Design review of a minibinder against an Adlercreutzia ASCH domain-containing protein

Target sequence: MDAVLTVKQPYADRIMEGTKRYEFRRKAPARDIDGLYVHIAGTGPYAQAYVGVNCVHTGTPEAIWEYCSECAAIMPPGISREDFFAYFDGCETATAISLAPRPQVLNPPILLEYLGLKGAPQSIAYAKPQQPEIGDYTCPYCGHEQQATYDEWEGSDFEDRTTVWCRRCGQSFDVYREWVAYYTNVDPDPFSMCPGSESTERFRDGWRCRIGGCAAMKED

Starting 64-residue binder: MEKKNILIRTVKRKDGYPKMILYFIDPETDKPYGVPEIRGRLTEDIVERYKEFLRQIFNVKDID

Predicted structure:
Amino acid sequence: MDAVLTVKQPYADRIMEGTKRYEFRRKAPARDIDGLYVHIAGTGPYAQAYVGVNCVHTGTPEAIWEYCSECAAIMPPGISREDFFAYFDGCETATAISLAPRPQVLNPPILLEYLGLKGAPQSIAYAKPQQPEIGDYTCPYCGHEQQATYDEWEGSDFEDRTTVWCRRCGQSFDVYREWVAYYTNVDPDPFSMCPGSESTERFRDGWRCRIGGCAAMKED
Amino acid sequence: MEKKNILIRTVKRKDGYPKMILYFIDPETDKPYGVPEIRGRLTEDIVERYKEFLRQIFNVKDID
């Protein structure tokens, strides 16, 4: 399961550069998270990057900082001690989200609406990927994108062709279908490095890397 | 080099996957303190690799 994380500058840049390998929050996520879509606070309604989650550490602020300080040569926390304890002032618990090493820049950026959000979350919100913007059919008259339904193909058992009506302009056009087989890969080890955009996993409207918490959208 | 001592306890979650709990050792009292819980989709292989990462940084003692 993925989530969307809202991050303020300069911390977003530090995540992207690899100088911040822990993200700190007052509450742990209730569910295990495979990766985070990074939304930069105060910007348009987009996720700019995707970063894998190795694991989540929960403890007192003192224990978390002590742990992160000892790991800092390999996993820099990307925040000063003073700022960390100011953020956790009065808190009994702290959470450190361990980030995978190579965030994927999303090009183009992903609309938060596509991830099932109405707007930027204040902190973290679970992602619920929506249907792609590109539908099964593009109306040749008005350009409206729409999804195929089972009922449109009812009675076309012996032909891979049917007539549909545009839900926007009401004009009819012919559509054709092809059958393709997809083979599902096994899920990777969550601590493995992401192999990048060359992942073998496919979606109907493009490519999406699911290994190591990477995400890349098919261009054009 | 002086590494801090930690104890690692590996326990099973309700779903059967491992969960690791870290304890720092207070050098003055020899008592454990701080409980940075490690959560995520852990397999036996991942647990062993994560222990090797921790051994680079800490003096590690396992408790099963």

The site comprised a target strand (N54 to G59), a helical face running from A63 to I74, and loop residues including D32, D34 and M75. The binder's third strand paired with the target strand, its helix and neighboring hydrophobic residues covered target Y67, C71 and I74, and its basic side chains met acidic ones on either flank. All structures, and every gain, loss or tie described here, came from computation rather than measurement. Mutations always refer to the binder, and the parent sequence means the best design at the time.

Mutant 1. K4R, G34A and F58I together underperformed the parent sequence in silico. Binder loop residues K4 and F58 had, respectively, formed salt bridges with target E66 and E70 and packed against target Y67, E70 and C71; G34, in the third strand, had grazed target A63. The mutant could not be placed reliably, and no mutation could be blamed individually.

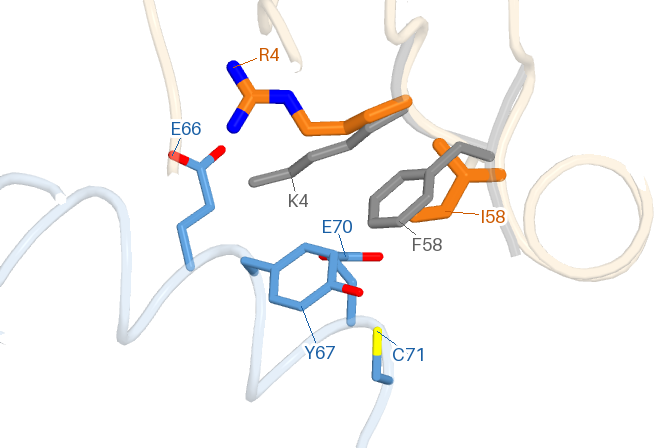
K4R and F58I overlaid on the parent pose near target E66, Y67, E70 and C71, with old side chains gray, new ones orange and target residues blue. Here and below, any dashes link polar atoms that lie close in one sampled model; the description keeps to bonds found in a majority of the models.

Mutant 2. The pair K4Y and F53W underperformed in silico. Binder F53, on the helix, had nestled against target C71, I74 and M75. No dependable complex emerged. Tryptophan may have been too bulky there, but losing the charge at position 4 could equally have been responsible.

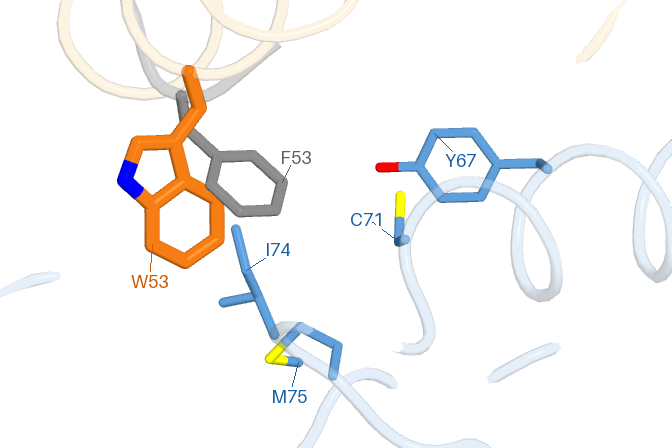
F53W overlaid on the parent pose beside target Y67, C71, I74 and M75.

Mutant 3. With L22Y and R41M, the binder underperformed in silico. Its L22, in the second strand, had rested on target Y67, and loop residue R41 had formed a salt bridge with target D34. The binding mode became uncertain, leaving added bulk and lost charge as possible causes.

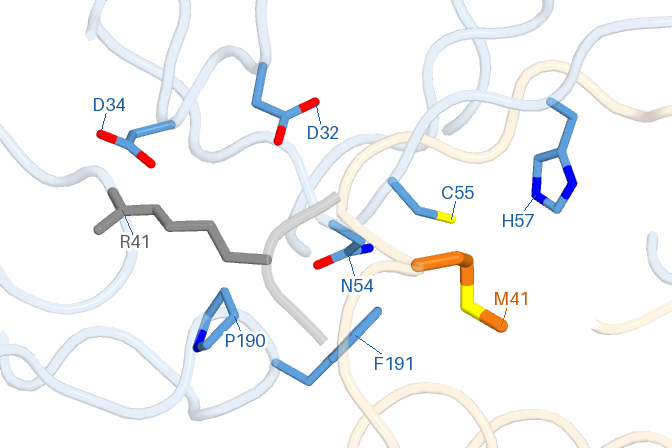
R41M overlaid on the parent pose, with target D32, D34, N54 and C55 among the surrounding residues.

Mutant 4. K4N alone underperformed the parent sequence in silico. The model no longer settled on a convincing complex. Asparagine is short and neutral, so it probably could not replace the lysine's salt bridges to target E66 and E70.

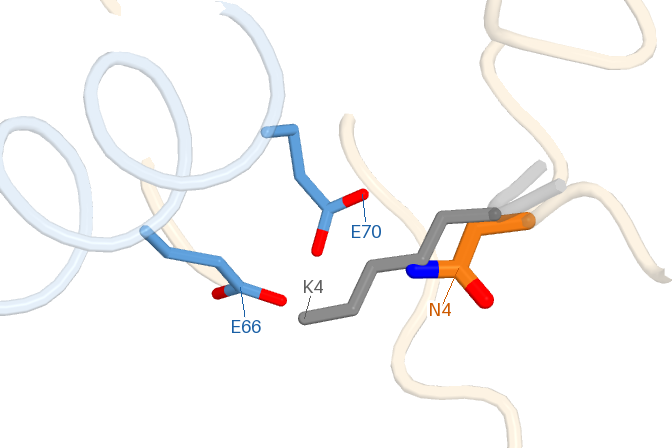
K4N overlaid on the parent pose next to target E66 and E70.

Mutant 5. K61E performed about level with the parent sequence in silico and was not kept. Neither residue at this position in the binder's fourth strand touched the target consistently, which probably explained why reversing the charge mattered so little.

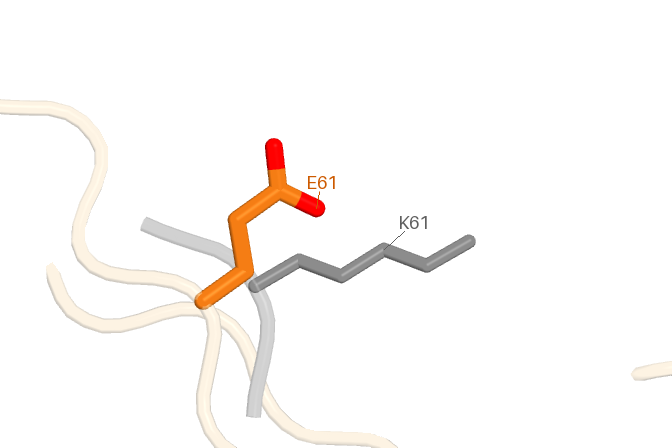
K61E, with no target residue near enough to be drawn.

Mutant 6. Combining F24Y, Y33W and Y50R gave a binder that underperformed in silico. F24, in the second strand, had packed on target E66 and Y67; Y33, in the third, had hydrogen-bonded to target E66; and helix residue Y50 had contacted target C55, H57 and Y67. With all these aromatics altered and no trustworthy pose, the cause remained unresolved.

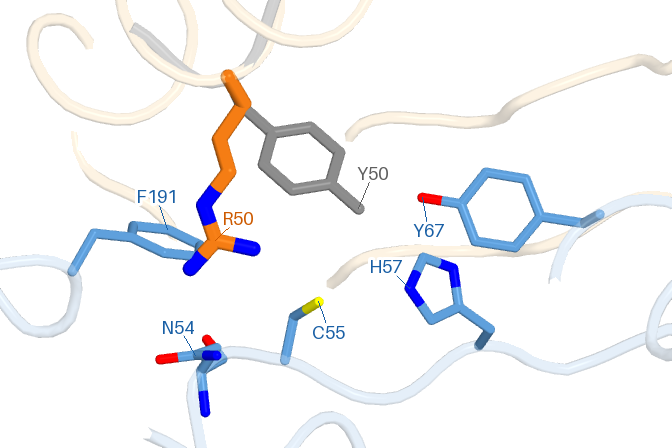
Y50R overlaid on the parent pose near target C55, H57 and Y67.

Mutant 7. Y33H with I46D outperformed the parent sequence in silico, and both were carried forward. Binder H33 retained the hydrogen bond to target E66 without the tyrosine's packing. Helix position 46 had no persistent target contact before or after. The contacts did not explain the gain.

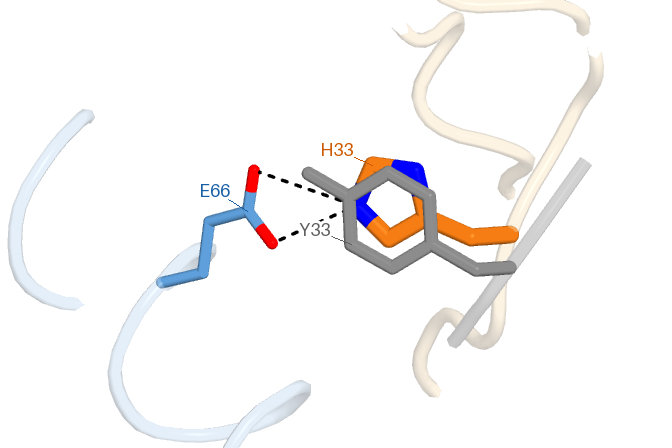
Y33H beside target E66.

Mutant 8. On its own, K4L underperformed in silico by a wide margin. Leucine offers a hydrocarbon chain but no charge for target E66 and E70, and no reliable pose was found. Since polar asparagine had also fallen short, the lysine's positive charge and reach seemed to be what counted.

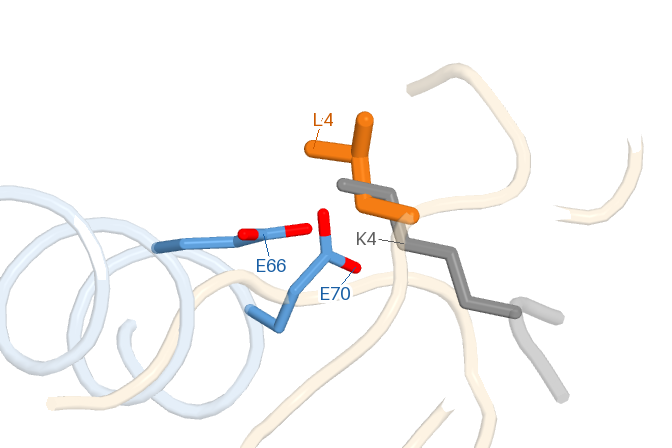
K4L overlaid on the parent pose near target E66 and E70.

Mutant 9. L22M, R41K and Y50F roughly matched the parent sequence in silico and were not adopted. Binder M22 still packed on target Y67. K41 stayed against target D32 but lacked the salt bridge to D34, while F50 leaned on target H57 rather than C55. These conservative replacements were tolerated as a set.

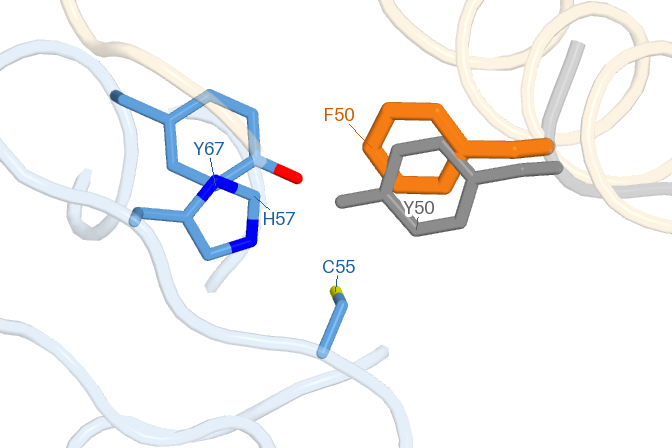
Y50F among target C55, H57 and Y67.

Mutant 10. The single mutation E37T underperformed in silico. Binder E37, in the third strand, had made a backbone hydrogen bond with target T58, and the mutant's placement was uncertain. Threonine can make the same bond and generally suits strands, so the contacts offered no explanation.

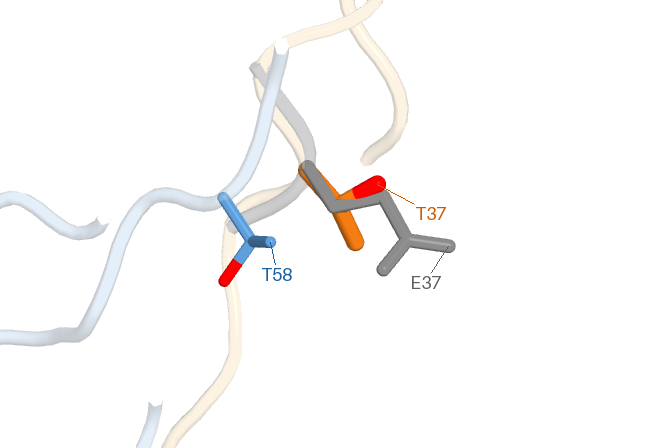
E37T next to target T58.

Mutant 11. R41F underperformed the parent sequence in silico. The binder's arginine had lain against target D32 and paired with D34; with phenylalanine, no credible pose emerged. Given that lysine had been tolerated without the salt bridge, this acidic loop appeared to prefer a flexible, positive neighbor to a hydrophobic one.

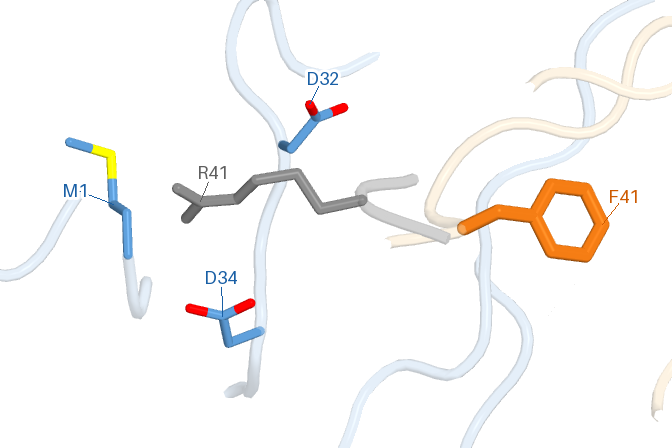
R41F overlaid on the parent pose near target M1, D32 and D34.

Mutant 12. R39Y strongly outperformed the parent sequence in silico and replaced it. The backbone hydrogen bond from this third-strand position to target V56 remained, and the new ring packed on target V56 and T58. That added cover probably reinforced the strand pairing, outweighing a lost contact between binder P36 and target Y67.

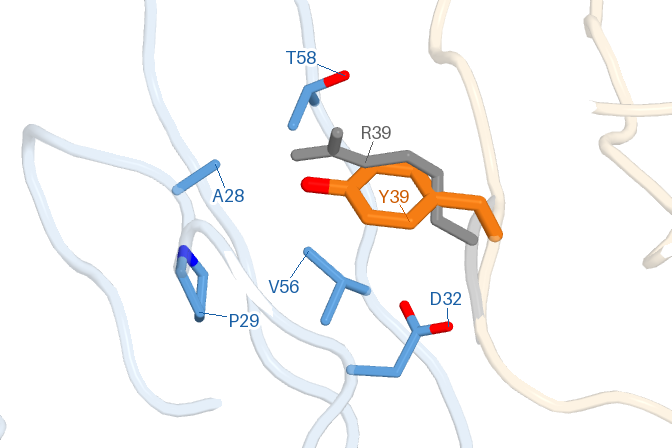
R39Y with target A28, P29, D32, V56 and T58.

Mutant 13. L22I, Y39Q and R41I together underperformed heavily in silico. They changed the side-chain branching beside target Y67, removed the ring covering target V56 and T58, and put a hydrophobic residue by target D32. The complex could not be modelled with confidence. The last two changes were plausible causes given mutants 11 and 12, but none was isolated.

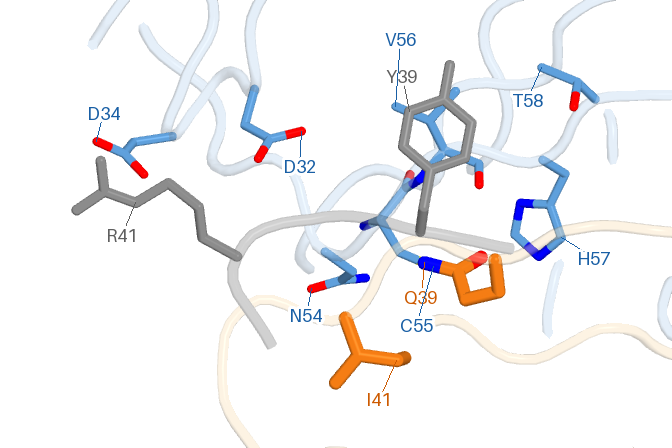
Y39Q and R41I overlaid on the parent pose near target D32, D34, V56 and T58.

Mutant 14. Carrying L42I and Y50F, the binder greatly underperformed in silico. Its loop residue L42 had only brushed target N54 and C55, while Y50 had hydrogen-bonded to target H57 and Y67. No clear binding mode remained. Phenylalanine lacks the hydroxyl for those bonds, yet had been tolerated in mutant 9, so L42I or the changed background may have contributed.

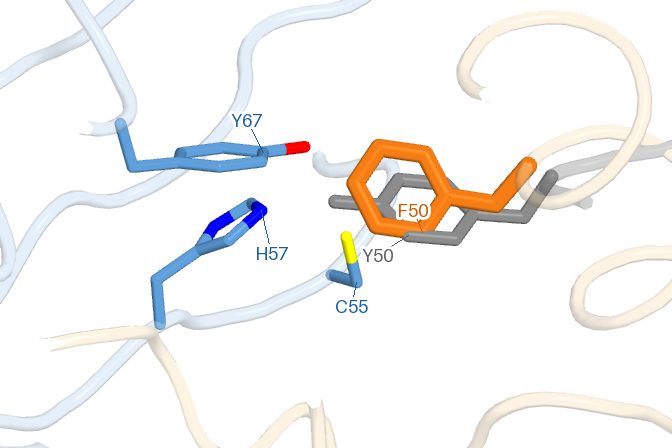
Y50F overlaid on the parent pose beside target C55, H57 and Y67.

Mutant 15. F58Y by itself substantially underperformed the parent sequence in silico. Binder F58 had packed against target Y67, E70 and C71, and adding a hydroxyl left the pose in doubt. This partly nonpolar surface may have had little room for a longer, more polar side chain.

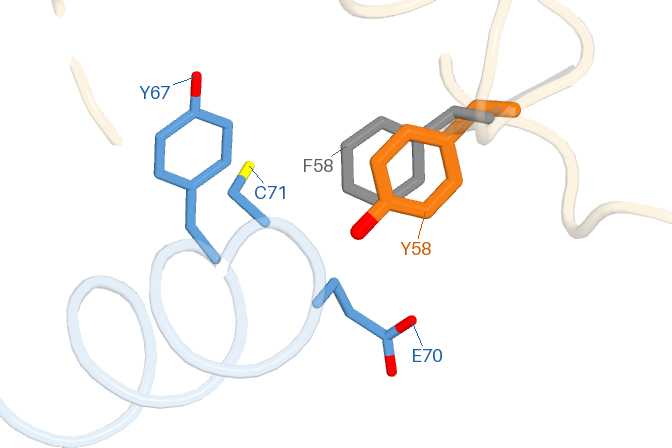
F58Y overlaid on the parent pose against target Y67, E70 and C71.

Mutant 16. P36V, I57V and D64N outperformed the parent sequence by a large margin in silico, and all were kept. In the binder's third strand, P36 had only skimmed the target, whereas V36 packed on target H57, A63 and I64. Helix residue V57 kept target E70 and C71 but gave up I74, terminal position 64 made no lasting contact, and binder K4 gained packing on target E66. Valine's fit and strand preference at 36 were a plausible source of the gain, though never tested alone.

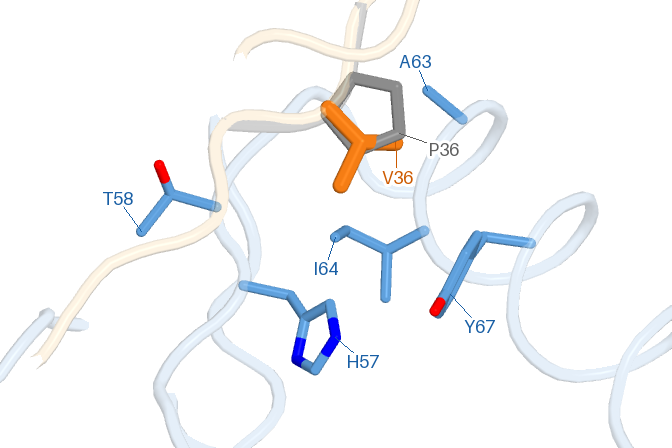
P36V among target H57, T58, A63, I64 and Y67.

Mutant 17. G40L with F58Y underperformed severely in silico. Binder loop residue G40 had hardly touched target D32, and L40 packed on target C55. Y58 stayed on target Y67 and E70 and hydrogen-bonded to E70, but lost C71. Elsewhere, binder Q56 reached target I74, while binder K4 and L42 lost their packing on target E66 and C55, respectively. The new contacts apparently did not compensate, in keeping with the result for F58Y alone, although G40L's share was unknown.

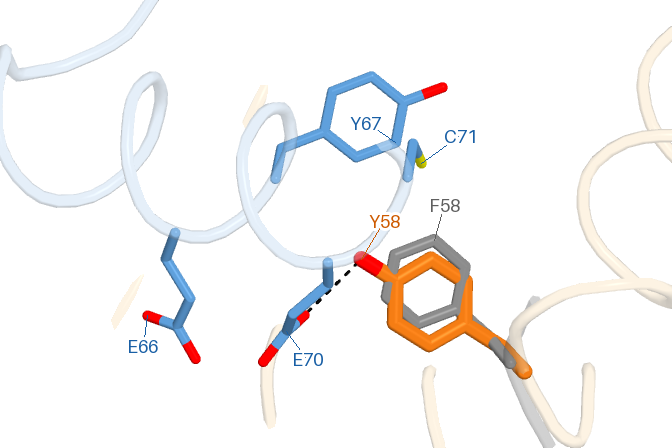
F58Y with target E66, Y67, E70 and C71.

The best design overall was mutant 16, which carried Y33H, P36V, R39Y, I46D, I57V and D64N. It far outperformed the starting binder in silico, with a confidently predicted interface.

Final sequence: MEKKNILIRTVKRKDGYPKMILYFIDPETDKPHGVVEIYGRLTEDDVERYKEFLRQVFNVKDIN

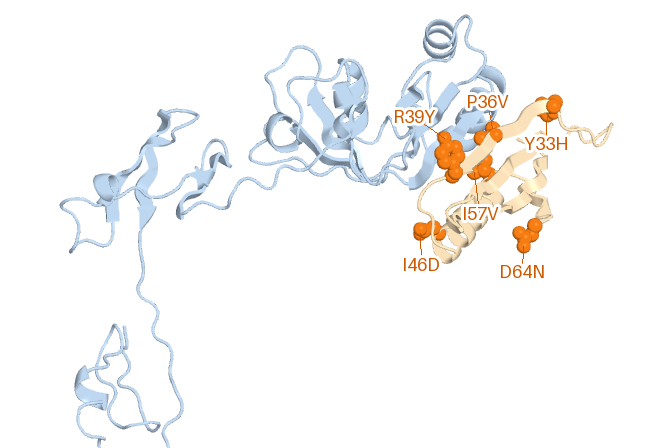
The final complex, with the target pale blue, the binder pale orange and side chains that differ from the start shown as orange spheres.

Against this target, the predictions favored a binder strand paired through the backbone of E37 and Y39 with target T58 and V56. The aromatic ring at binder 39 gave the clearest individual gain. Hydrophobic binder residues flanked this pairing: V36 against target H57, A63 and I64, I38 against C55 and H57, and L42 against C55.

On the target's helical face, the preferred models placed binder L22, F24, L54 and F58 around Y67, with binder F53 and V57 covering C71. Binder Y50 hydrogen-bonded to target H57 and Y67, though its hydroxyl was not shown to be essential. At the acidic edges, the predictions favored lysine at binder 4 for target E66 and E70, a hydrogen-bond donor such as histidine at 33 for E66, and arginine or possibly lysine at 41 for D32 and D34. Binder R13 also paired with target D32, while the like charge of binder D15 nearby remained an untested liability.

The predictions argued against neutral residues at binder 4, hydrophobic ones at 41, threonine at 37 and tyrosine at 58.